User: How can a nanobody grip a protein crowded with arginine and lysine, whose long, charged side chains are flexible and well hydrated? The target is the ribonuclease P protein component from Tsuneonella.

Target sequence: MTVQTIRKRADFLAANRGVRVARPGFILLAHPNGGRGKRFGITVTKRVGNAVVRNRMKRRFRELLRDALPSEGLADHDHVLIGRDGGIERDFSALREELGVALARAAKGQGDPPRRRARNR

Starting nanobody: QVQLQESGGGLVQAGGSLRLSCAASGRTDDILATGWFRQAPGKEREFVAAIFDVFDEIKYVDSVKGRFTISRDNSKNTVYLEMNSLKPEDTAVYYCGASDRLIGDMSREKEYKYWGQGTQVTVSS

Reply: It has to repay the cost of displacing water, through complementary charge, hydrogen bonds or buried nonpolar surface. Every structure here, and every gain, loss or tie, is a computational estimate rather than a measurement. Numbering runs sequentially along each chain, not by an antibody scheme. The starting nanobody, our first baseline, has no reliably modelled pose.

User: How should Glu109→Phe, in the binder's CDR3, rank against that baseline?

Reply: Level with it, by prediction. The pose remains uncertain, so there are no contacts to interpret, and Glu109 stays.

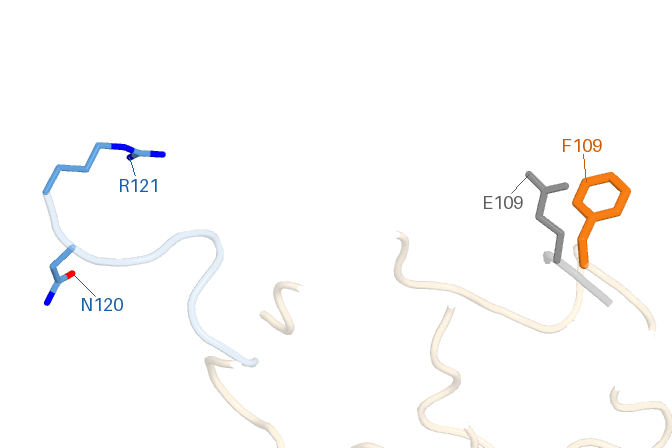
Glu109→Phe with target Asn120 and Arg121, showing the old side chain in gray, the new one in orange and target residues in blue. Dashes in these pictures mark polar contacts in a single prediction; some don't hold up in repeat predictions, and the text doesn't count them.

User: What is Gly104→Lys, also in CDR3 and without known contacts, likely to do to binding?

Reply: Likely nothing. Adding a long, positive side chain leaves the placement unresolved, and the baseline stands.

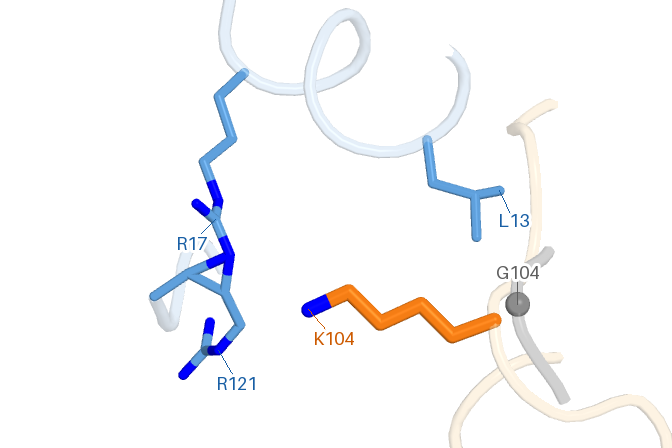
Gly104→Lys with target Leu13, Arg17 and Arg121.

User: CDR2's Asp53 has no established partner either. How does Asp53→Glu affect complex formation?

Reply: It is predicted to leave it essentially unaffected, and is not kept. With no dependable pose on either side, the tie says little about the longer acid.

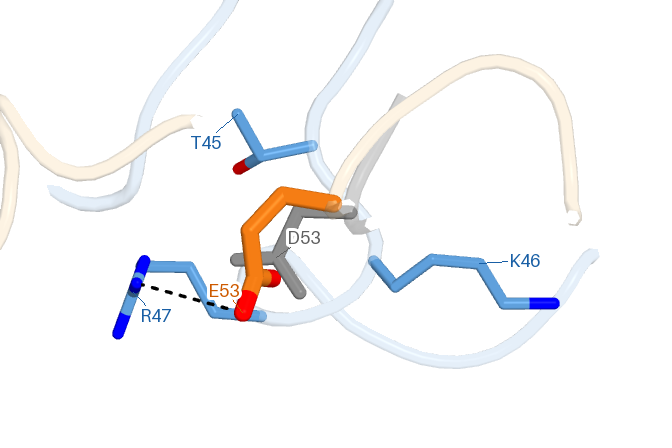
Asp53→Glu with target Thr45, Lys46 and Arg47.

User: Would Lys113→Phe, at another unplaced CDR3 position, count as affinity-maturing?

Reply: Yes, predicted affinity improves, and this becomes the baseline. A pose emerges with Phe113 resting against target Arg116. The ring may help, but so may simply removing a positive charge near the target's arginine-rich tail.

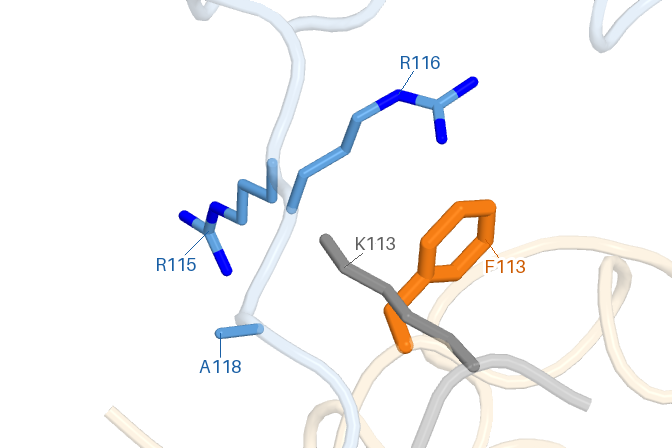
Lys113→Phe with target Arg115, Arg116 and Ala118.

User: In that pose, CDR3's Leu102 touches target Leu13, Asn16 and Ile82, and makes a backbone hydrogen bond to Asn16. Where does Leu102→Gln rank?

Reply: Far below the baseline in the predictions, so Leu102 stays. The pose is no longer trustworthy. A polar amide probably cannot replace a hydrocarbon against this largely nonpolar patch.

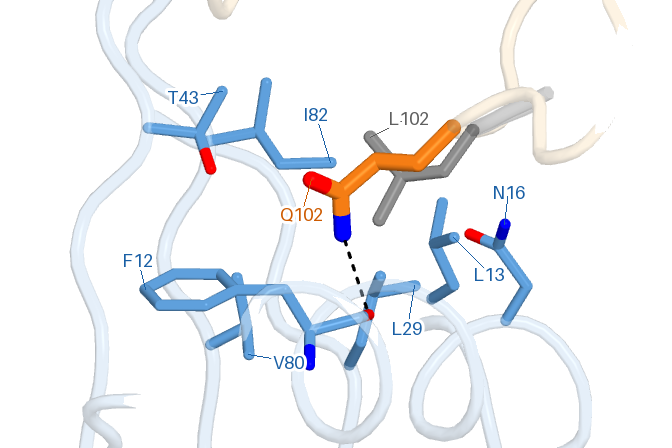
Leu102→Gln with target Phe12, Leu13, Asn16 and Ile82.

User: CDR1's Asp30 forms a salt bridge with target Arg84, and CDR2's Glu57 with target Arg9. What would Asp30→Ser + Glu57→Lys do?

Reply: Likely diminish binding, so the pair is dropped. Again no convincing pose remains. Removing one acid and reversing another plausibly suits a basic surface poorly, though their shares of the loss cannot be separated.

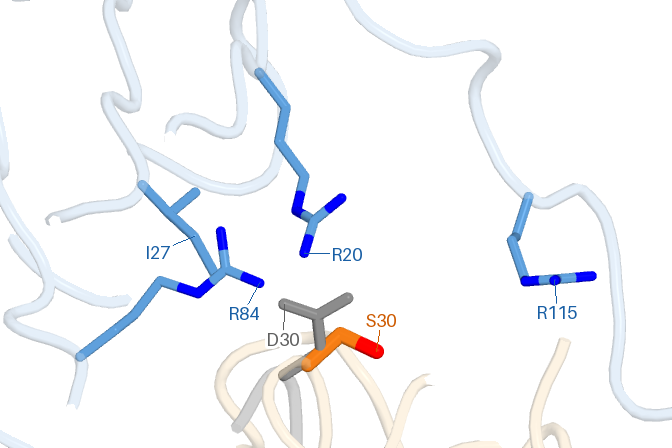
Asp30→Ser, one substitution of the pair, with target Arg20, Ile27, Arg84 and Arg115.

User: What does Asp30→Glu alone, at that same bridge to target Arg84, mean for complex formation?

Reply: Little change is predicted, and Asp30 is retained. Glu30 bridges to target Arg20 instead while lying against Arg84. Binder Phe113 now touches target Arg115, and binder Arg101 comes near that like charge. With several arginines in reach, one salt bridge can apparently replace another.

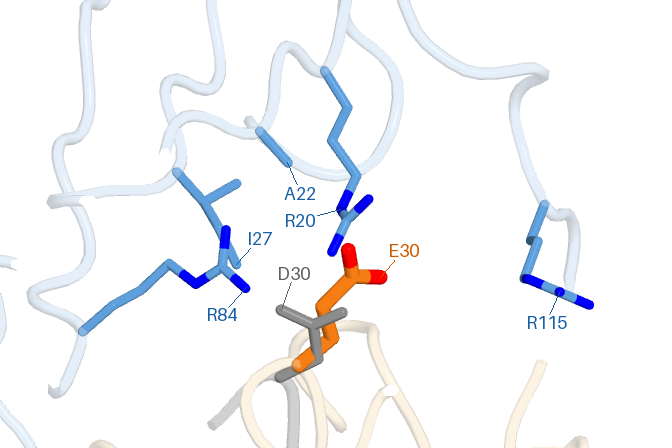
Asp30→Glu with target Arg20, Arg84 and Arg115.

User: CDR1's Leu32 sits against target Ile82, while CDR2's Asp56 touches and ion-pairs with target Lys46. Does Leu32→Ile + Asp56→Asn mature affinity?

Reply: No, computed affinity erodes, and neither is kept. Ile32 contacts target Thr45 instead, and Asn56 still touches Lys46 but without the salt bridge. Altered shape, lost charge or both could be responsible.

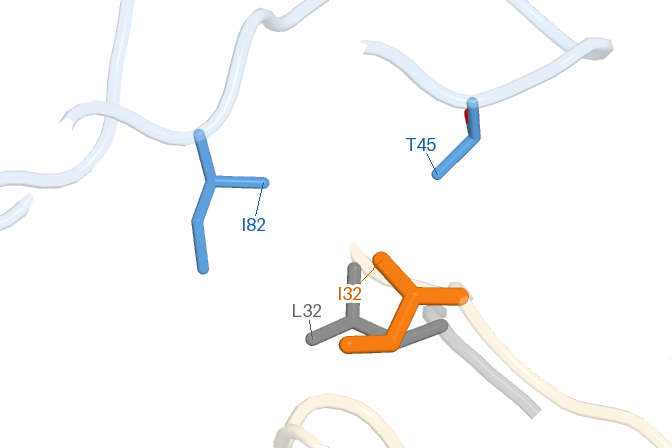
Leu32→Ile, one substitution of the pair, with target Thr45 and Ile82.

User: Binder Asp53 now lies against target Thr45 and bridges to Arg47. How does Asp53→Asn compare with the baseline?

Reply: It is predicted to rank below it, so Asp53 remains. The bridge gives way to a hydrogen bond between the backbones of Asn53 and target Lys46. Other contacts shift too, with binder Phe55 leaving target Arg9. Since the amide is similar in size, the missing charge is the likely cause.

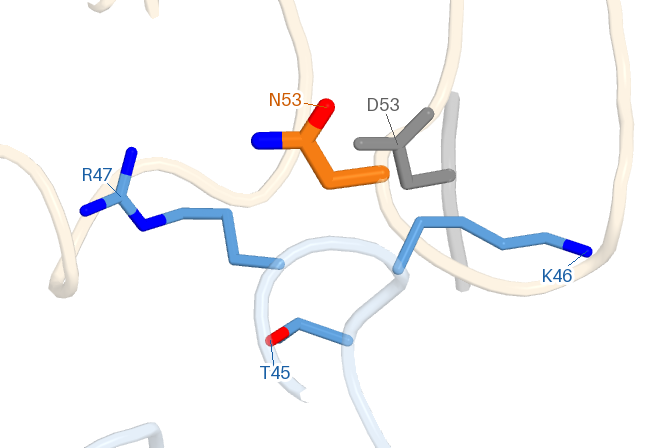
Asp53→Asn with target Thr45, Lys46 and Arg47.

User: Back at binder Leu102, against target Leu13, Asn16 and Ile82, what is Leu102→Phe likely to do?

Reply: Likely enhance binding greatly, and this design becomes the baseline. Phe102 keeps those contacts and the backbone hydrogen bond, while also reaching target Phe12, Leu29, Thr43 and Val80. The ring seems to fill a hydrophobic pocket that leucine only partly occupies and glutamine suits poorly. Elsewhere, binder Thr34 gains a hydrogen bond to target Arg47, and binder Asp29 trades a salt bridge with target Arg84 for a hydrogen bond to the Asp85 backbone.

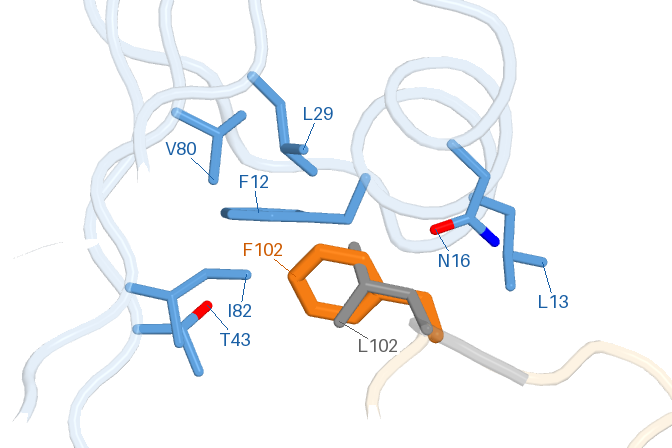
Leu102→Phe with target Phe12, Leu13, Asn16, Leu29, Thr43, Val80 and Ile82.

User: CDR3's Tyr114 hydrogen-bonds to target Arg115. How does the complex fare with Tyr114→Gln?

Reply: Its formation is predicted to be strongly disfavored, so Tyr114 stays. Gln114 makes no lasting target contact. CDR1 also rearranges: Asp29 loses its bond to target Asp85, and Asp30 pairs with target Arg115. Glutamine can hydrogen-bond, so tyrosine's reach and rigid ring are probably what it lacks.

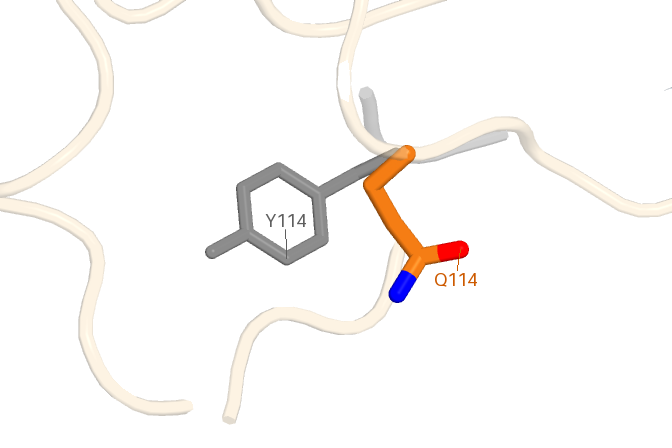
Tyr114→Gln, with the old binder laid onto the new pose and no target residue close enough to be drawn.

User: CDR2's Phe55 rests on target Arg9, and binder Phe113 now only grazes target Arg115. Would Phe55→Tyr + Phe113→Asp be affinity-maturing?

Reply: Yes, modelled affinity rises, and both enter the baseline. Tyr55 still rests on Arg9, while Asp113 brushes target Arg115, Arg117, Ala118 and Arg119. An acid may suit that positive tail, and a ring at 113 appears dispensable. These light contacts do not clearly explain the gain, however, and neither substitution can be credited alone.

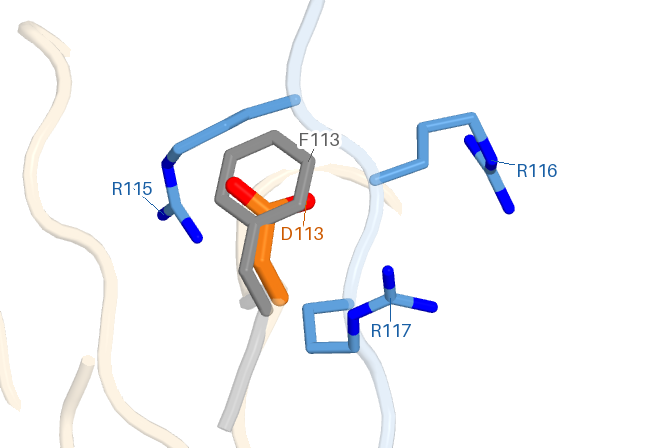
Phe113→Asp, one substitution of the pair, with target Arg115, Arg116 and Arg117.

User: Binder Leu32 still sits against target Ile82. Where does Leu32→Ile rank by itself?

Reply: Far below the baseline, as predicted binding goes, so Leu32 is kept. Ile32 scarcely reaches Ile82. The isomers are similarly hydrophobic, which points to shape: branching next to the backbone probably spoils the fit. That could also contribute to the earlier loss alongside Asp56→Asn, though the baseline differs.

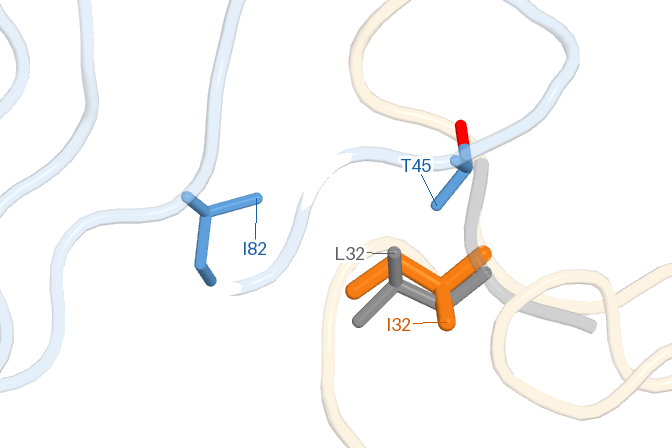
Leu32→Ile with target Thr45 and Ile82.

User: Next door, binder Ile31 leans on target Arg47. What might Ile31→Leu do to binding?

Reply: Likely nothing, and the baseline holds. Leu31 keeps the contact, and binder Asp30 additionally touches target Ile27. A flexible arginine can presumably accommodate either isomer.

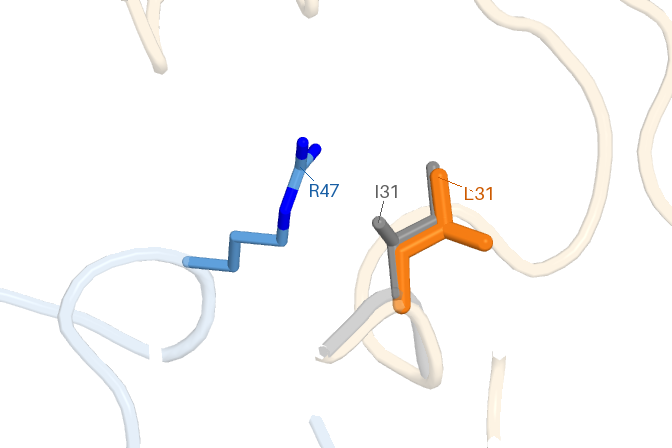
Ile31→Leu with target Arg47.

User: Binder Asp29 touches target Arg84 and Asp85, hydrogen-bonding to the latter's backbone despite their like charges. What is the forecast for Asp29→Asn?

Reply: Complex formation is predicted to be about the same, so Asp29 stays. Asn29 touches and hydrogen-bonds to Asp85 but leaves Arg84. Relief from repulsion may offset the lost contact.

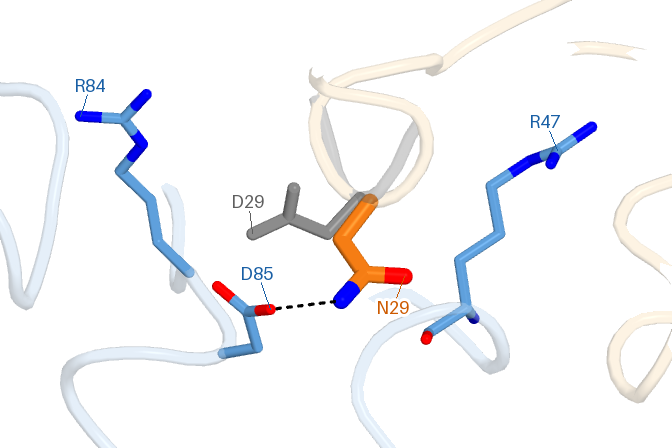
Asp29→Asn with target Arg47, Arg84 and Asp85.

User: Which design is best overall?

Reply: The one carrying Phe55→Tyr + Leu102→Phe + Lys113→Asp relative to the start. Its predicted binding is far better, and its interface is confidently modelled.

Final sequence: QVQLQESGGGLVQAGGSLRLSCAASGRTDDILATGWFRQAPGKEREFVAAIFDVYDEIKYVDSVKGRFTISRDNSKNTVYLEMNSLKPEDTAVYYCGASDRFIGDMSREKEYDYWGQGTQVTVSS

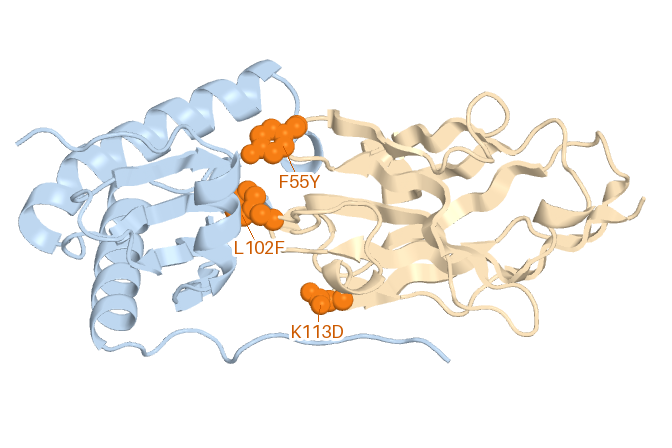
The whole final complex, with the target in pale blue, the binder in pale orange and side chains that differ from the start as orange spheres.

User: What does this target want from a binder?

Reply: The predictions favor a hydrophobic anchor surrounded by acids. Binder position 102 does best with phenylalanine, filling the pocket around target Phe12, Leu13, Leu29, Val80 and Ile82. Position 32 favors leucine against target Ile82, and 114 favors tyrosine against target Arg115.

Around these, binder Asp53 pairs with target Arg47. The model also pairs binder Asp30 with target Arg84, Asp56 with Lys46, Glu57 with Arg9, and Asp100 with Arg20 and Arg115, though their individual worth is not isolated. Binder Tyr55 and Asp113 are favored as a pair, while Asn29, Glu30 and Leu31 are tolerated.

The predictions argue against glutamine at 102 or 114, isoleucine at 32, lysine at 113, and neutralizing or reversing the acids that form salt bridges with the target.